Biochemist: A lone tryptophan sits in a loop near the C-terminus of our target, the nodulation-like protein NolR from Rhizobium. The target sequence is: MNNQSSAAPSPETNAFDNEANFLSAMGNAKRLHILHLLAEGEMSVSVLADEVGLSQSSTSQHLAILREQELVQTRRAAQTIYYSLQSAAATAMLDTLAEIFGWHPRSPVERVRAVGA

The starting design is a 92-residue helical minibinder: SLSKEEKKELAEEMRGLHIGIMREYRKALRAVREEGENDPEAREALRERLAEYIEELKELLEALPEHRGRYERMMKRVKKKEEKLKAAQAAQ

How do they meet?

Structural biologist: All the structures and effects on binding here are computed, not measured, so they may be mistaken. Arginines on binder helix 1 pair with target D95 and E99, while those on helix 3 face target E40, D50 and E51. The binder also touches the target's tail, between P108 and V115.

Biochemist: The first candidate changes binder A to V at position 63 and R to N at position 77. What happens?

Structural biologist: It is predicted to bind more weakly than the start, which stays as the parent sequence. A63 on helix 2 rests against target V112, and R77 on helix 3 forms salt bridges with target E40 and E51. Asparagine is shorter and neutral, but the mutant has no reliable placement, and either mutation could be responsible.

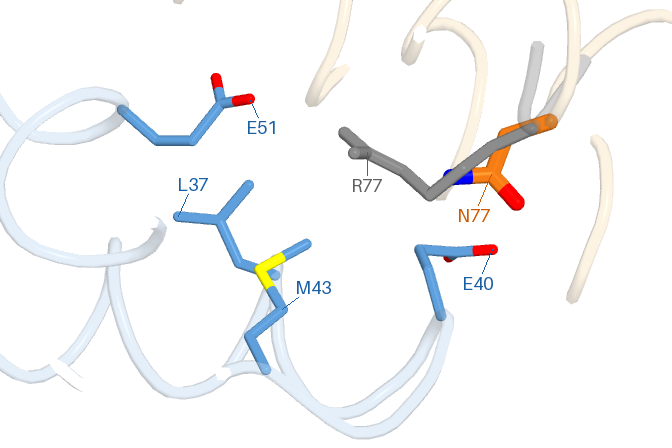
R to N at position 77, with the old side chain gray, the new one orange, and target L37, E40, M43 and E51 blue. Dashes in these pictures mark polar contacts in a single prediction; only those that persist from model to model count as bonds in the text.

Biochemist: What about E to V at position 13, R to I at position 30 and E to R at position 56?

Structural biologist: This candidate is also predicted to bind more weakly. In the parent sequence, E13 pairs with target R111, R30 pairs with target D95, and E56 touches target V109. The new contacts are uncertain, but neither valine nor isoleucine can form a salt bridge.

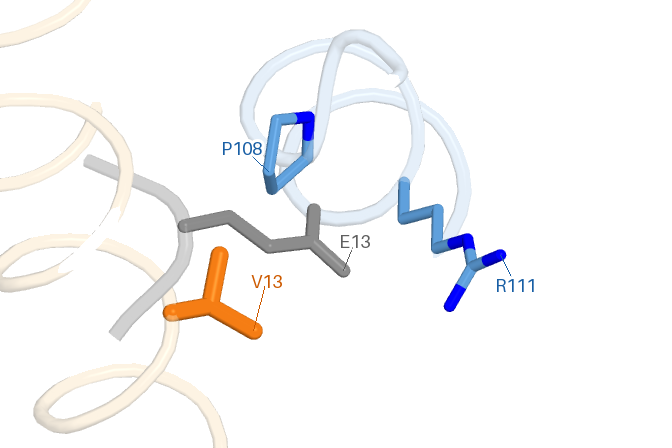
E to V at position 13, with target P108 and R111.

Biochemist: And L to I at position 10, R to M at position 26 and R to Y at position 77?

Structural biologist: Predicted binding is far weaker, with no dependable pose. Originally, L10 lies against target P108 and V112, while R26 pairs with target D95 and R77 with target E40 and E51. Taking positive charge away from two acidic patches is a plausible cause.

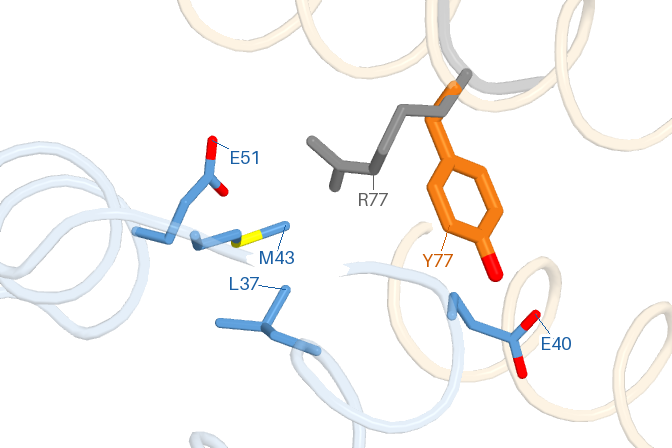
R to Y at position 77, with target L37, E40, M43 and E51.

Biochemist: What does R to D at position 77 do alone?

Structural biologist: That candidate is predicted to bind much more weakly. Its placement is unresolved, but aspartate would bring a negative charge toward target E40 and E51. All three replacements of R77 remove its positive charge, and this one isolates the position.

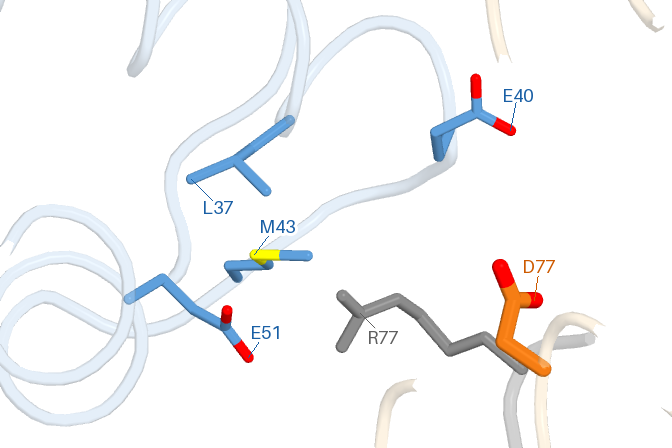
R to D at position 77, with target L37, E40, M43 and E51.

Biochemist: How about G to N at position 20 with M to F at position 74?

Structural biologist: The pair is predicted to bind more tightly, and this becomes the parent sequence. Neither old residue has a steady target contact. Now N20 on helix 1 hydrogen-bonds to the backbone of that tryptophan, target W103, and F74 on helix 3 lies against target E40. The binder shifts: its R77 gains a hydrogen bond to the target E42 backbone, its E9 loses a salt bridge with target R111, and its L10 and M14 leave target P108. Either mutation, or both, could drive the gain.

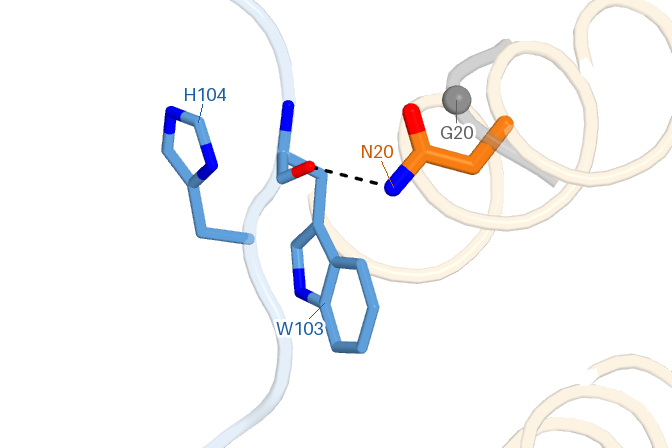
G to N at position 20, with target W103 and H104.

Biochemist: From there, what follows H to M at position 18 and R to V at position 30?

Structural biologist: Much weaker binding is predicted. H18 only grazes target E40, whereas R30 has a salt bridge with target D95. Losing that bridge may matter, though no trustworthy pose emerges and the two effects cannot be separated.

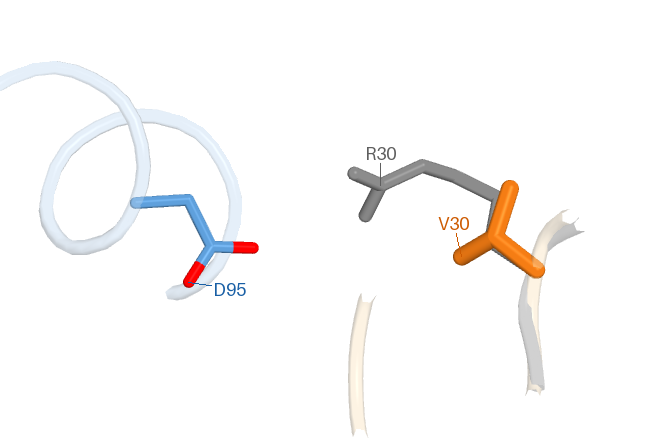
R to V at position 30, laid onto the parent's pose, with target D95.

Biochemist: And R to L at position 26 with K to R at position 27?

Structural biologist: The candidate is predicted to bind far more weakly, and its contacts cannot be assigned. Leucine cannot keep the salt bridge from R26 to target D95. K27 has no stable partner on the target, and an arginine there apparently cannot stand in for its neighbor.

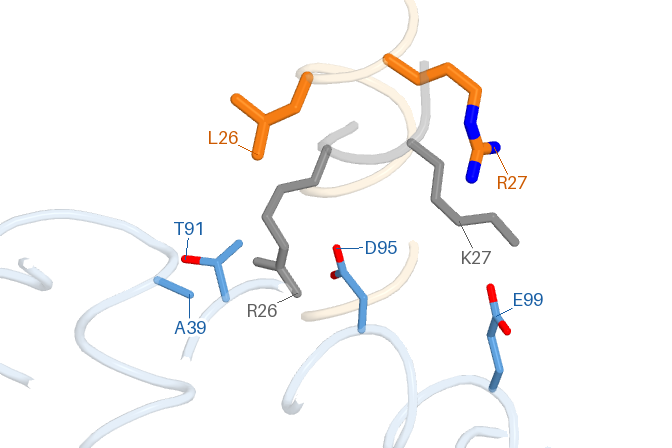
R to L at position 26 and K to R at position 27, with target A39, T91, D95 and E99.

Biochemist: What of M to N at position 22 and E to Y at position 56?

Structural biologist: Predicted binding weakens sharply. In the parent sequence, M22 sits against target E40 and E56 just brushes target W103. Asparagine may lack the reach and nonpolar surface of methionine, or tyrosine may fit poorly; without a credible pose, the cause stays open.

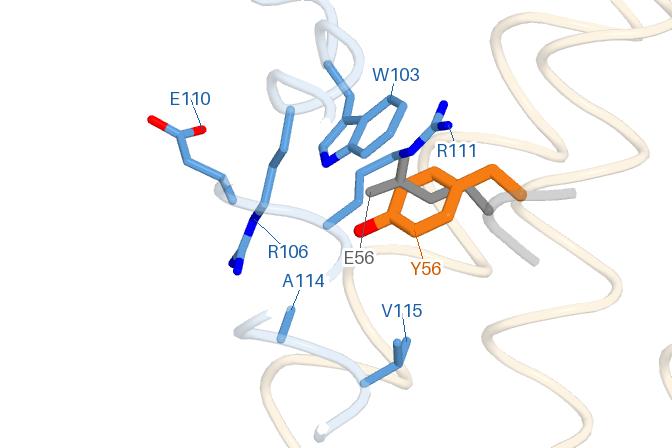
E to Y at position 56, with target W103, R106, R111 and nearby residues.

Biochemist: Take N to V at position 20, R to K at position 26 and R to A at position 70. How does that fare?

Structural biologist: It is predicted to bind much more weakly, with no settled placement. N20 bonds to the target W103 backbone, R26 pairs with target D95, and R70 reaches both the backbone of target D50 and the charge of target E51. Alanine can do neither of those last jobs. Lysine keeps its charge, so I cannot say whether it would be tolerated alone.

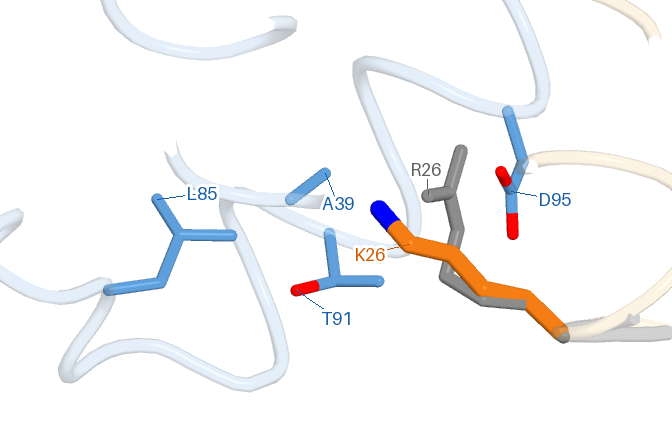
R to K at position 26, laid onto the parent's pose, with target A39, L85, T91 and D95.

Biochemist: And L to R at position 17, R to K at position 70 and K to Y at position 81?

Structural biologist: Again the prediction is far weaker binding, and the new contacts are unclear. Beforehand, L17 touches target W103 and K81 touches target E40. Lysine at 70 lacks arginine's forked tip, which may help engage target D50 and E51 together, but any of the three could contribute.

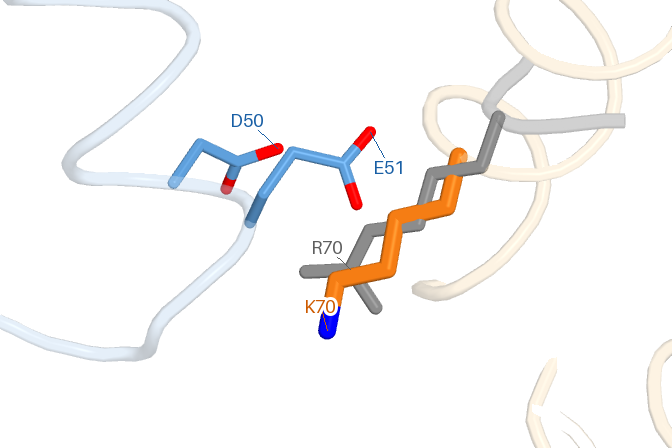
R to K at position 70, with target D50 and E51.

Biochemist: What about P to A at position 40 of the binder?

Structural biologist: It is predicted to bind about as tightly, so the parent sequence stays. Neither residue at this helix 2 position makes steady contact with the target. Elsewhere, binder R15 loses a hydrogen bond to target H33, at little apparent cost.

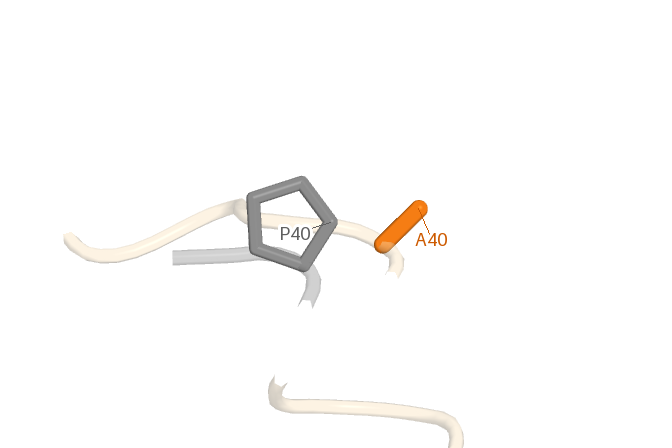
P to A at position 40, with no target residue close enough to draw.

Biochemist: And L to K at position 17 by itself?

Structural biologist: This one is predicted to bind far more weakly. L17 on helix 1 lies against target W103, a natural pairing of a nonpolar side chain with an aromatic ring. The mutant cannot be placed reliably, but a positive charge seems unwelcome here, which also fits the earlier arginine.

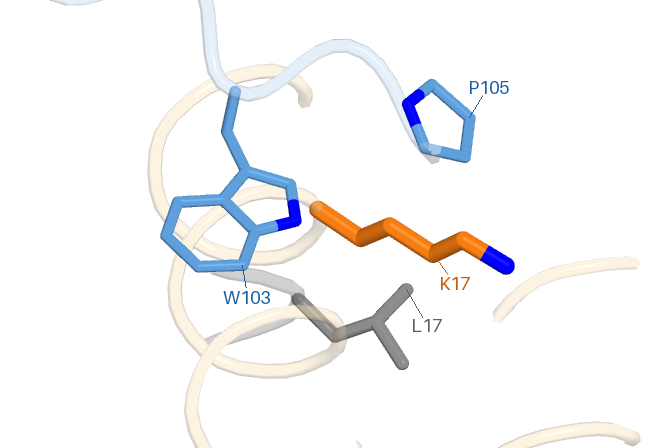
L to K at position 17, with target W103 and P105.

Biochemist: What comes of R to F at position 23, D to N at position 39 and E to A at position 83?

Structural biologist: Tighter binding is predicted, and all three enter the parent sequence. R23 touches target D95 and forms a salt bridge with target E99. F23 gives up the bridge but spreads across target D95, A98 and E99, where the alanine methyl and the acids' carbon stems plausibly suit a ring. Binder positions 39 and 83 have no steady target contact before or after, though indirect contributions remain possible.

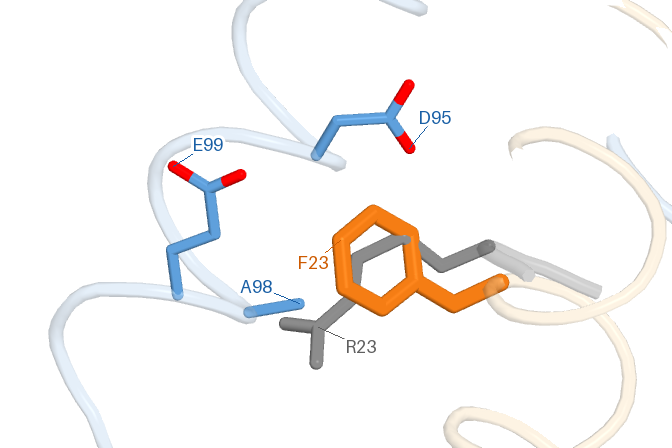
R to F at position 23, with target D95, A98 and E99.

Biochemist: How does R to N at position 15 compare?

Structural biologist: Predicted binding is essentially unchanged, and the mutation is not kept. Both side chains rest against target H33, suggesting that this contact does not need a positive charge.

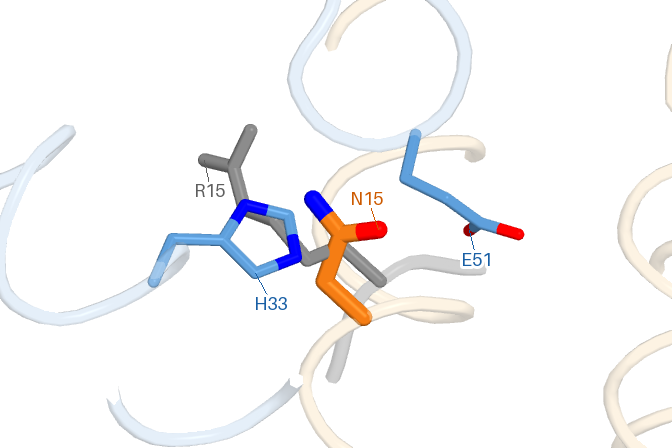
R to N at position 15, with target H33 and E51.

Biochemist: And I to L at position 19?

Structural biologist: With leucine, the design is predicted to bind more weakly. Both isomers touch target H36, but binder F23, one helical turn along, loses its contact with target E99. Isoleucine branches closer to the backbone, and that shape may support the neighboring packing better.

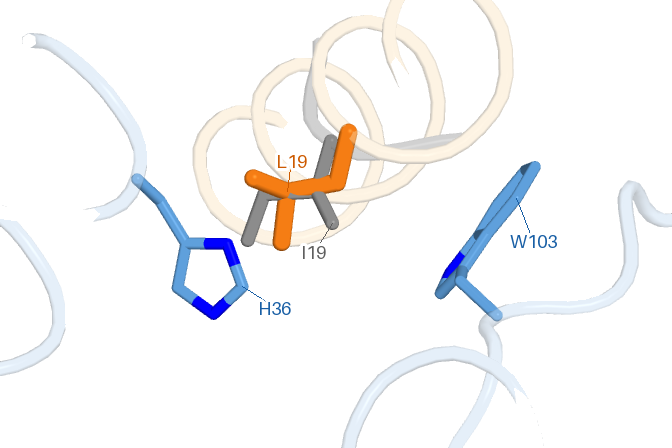
I to L at position 19, with target H36 and W103.

Biochemist: What about L to P at position 60, R to I at position 73 and F to W at position 74?

Structural biologist: The candidate is predicted to bind much more weakly and has no convincing pose. Isoleucine cannot keep the salt bridges from R73 to target D50 and E51, and tryptophan adds bulk where F74 meets target E40. L60 has no steady target contact, but proline could disrupt helix 2.

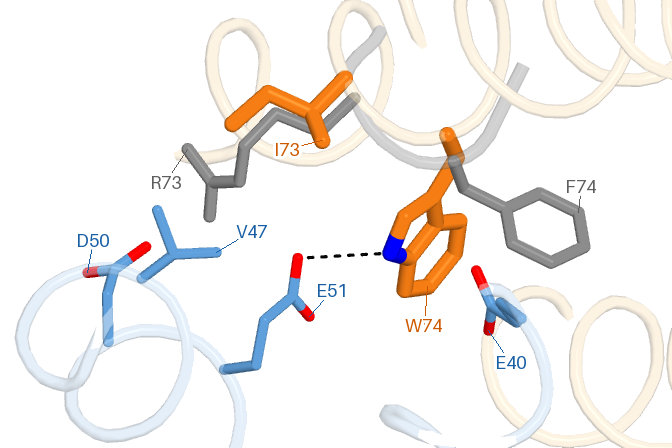
R to I at position 73 and F to W at position 74, with target E40, V47, D50 and E51.

Biochemist: And L to M at position 17, N to Q at position 20 and R to Y at position 70?

Structural biologist: A large loss of binding is predicted, leaving the new contacts unknown. In this parent sequence, L17 has no steady target contact, N20 bonds to the target W103 backbone, and R70 engages target D50 and E51. Glutamine's extra length might spoil the hydrogen bond, while tyrosine removes a charge facing the acids.

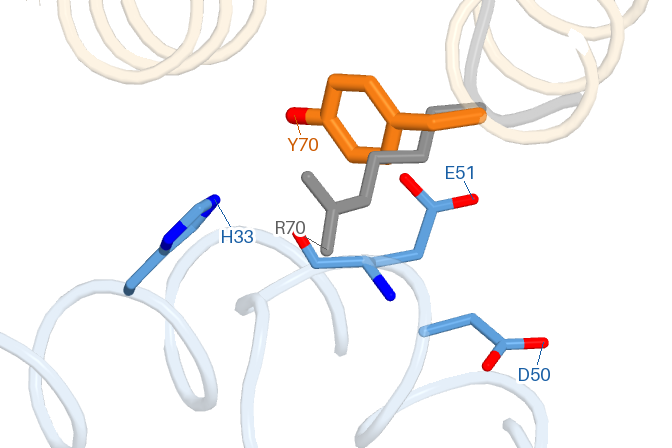
R to Y at position 70, with target H33, D50 and E51.

Biochemist: How about L to M at position 60 with R to N at position 73?

Structural biologist: It too is predicted to bind far more weakly, without a clear placement. L60 makes no lasting target contact, so I suspect the loss of the bridges from R73 to target D50 and E51. However, both candidates that replace R73 also replace L60, which could matter for the fold.

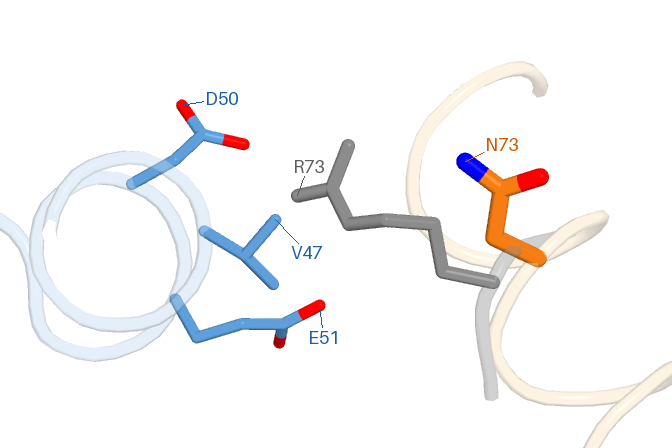
R to N at position 73, with target V47, D50 and E51.

Biochemist: What does H to R at position 18 do?

Structural biologist: This candidate is predicted to bind far more tightly and becomes the parent sequence. H18 only skims target E40, whereas R18 forms salt bridges with both target E40 and E51, probably because it is longer and reliably charged. Helix 3 adjusts: binder R70 switches its salt bridge from target E51 to D50, binder R73 loses its bridge to target D50, and binder R77 leaves target M43 and gains a hydrogen bond to the target G41 backbone.

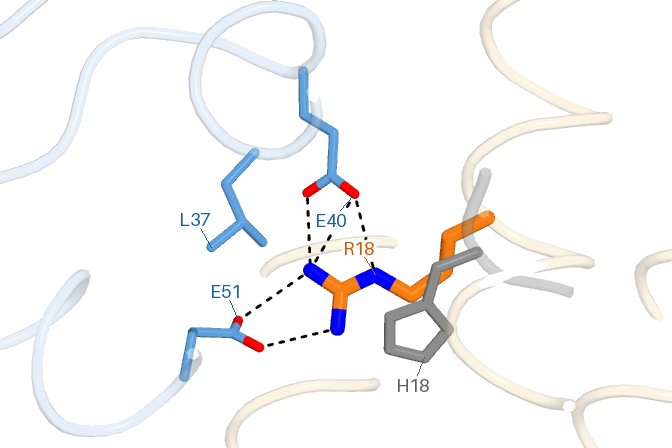
H to R at position 18, with target L37, E40 and E51.

Biochemist: Which design is best overall?

Structural biologist: That one, which is predicted to bind much more tightly than the start. Its new residues are R18, N20, F23, N39, F74 and A83: SLSKEEKKELAEEMRGLRINIMFEYRKALRAVREEGENNPEAREALRERLAEYIEELKELLEALPEHRGRYERFMKRVKKKEAKLKAAQAAQ

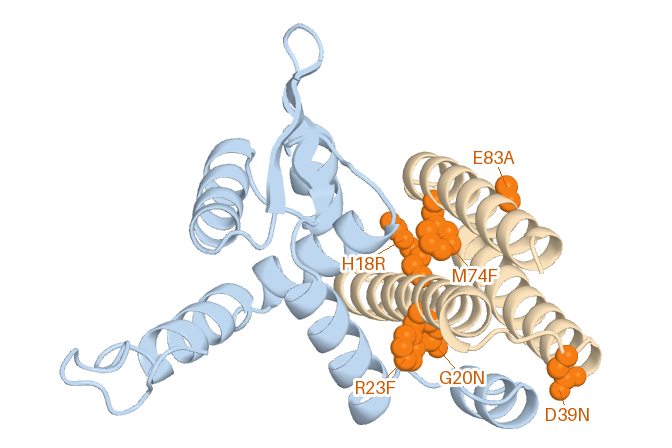
The final complex, with the target pale blue, the binder pale orange and side chains that differ from the start as orange spheres.

Biochemist: So what does this target want from a binder?

Structural biologist: The predictions favor arginines facing its acids: binder R18, R70 and R73 around target E40, D50 and E51, and binder R26 and R30 at target D95. They also favor hydrogen bonds to loop backbone, from binder N20 to target W103 and from binder R77 to target G41 and E42. Nonpolar side chains supply the packing, with L17 on target W103, I19 on target H36, M22 and F74 on target E40, and F23 over target A98.

The evidence is clearest at binder positions 17, 18, 19 and 77, where single mutations change the outcome; the other preferences rest on combined mutations and modelled contacts. The predictions argue against a positive charge at 17, leucine at 19, an acid at 77, and stripping away the arginines that face target D95 or the cluster around target E51.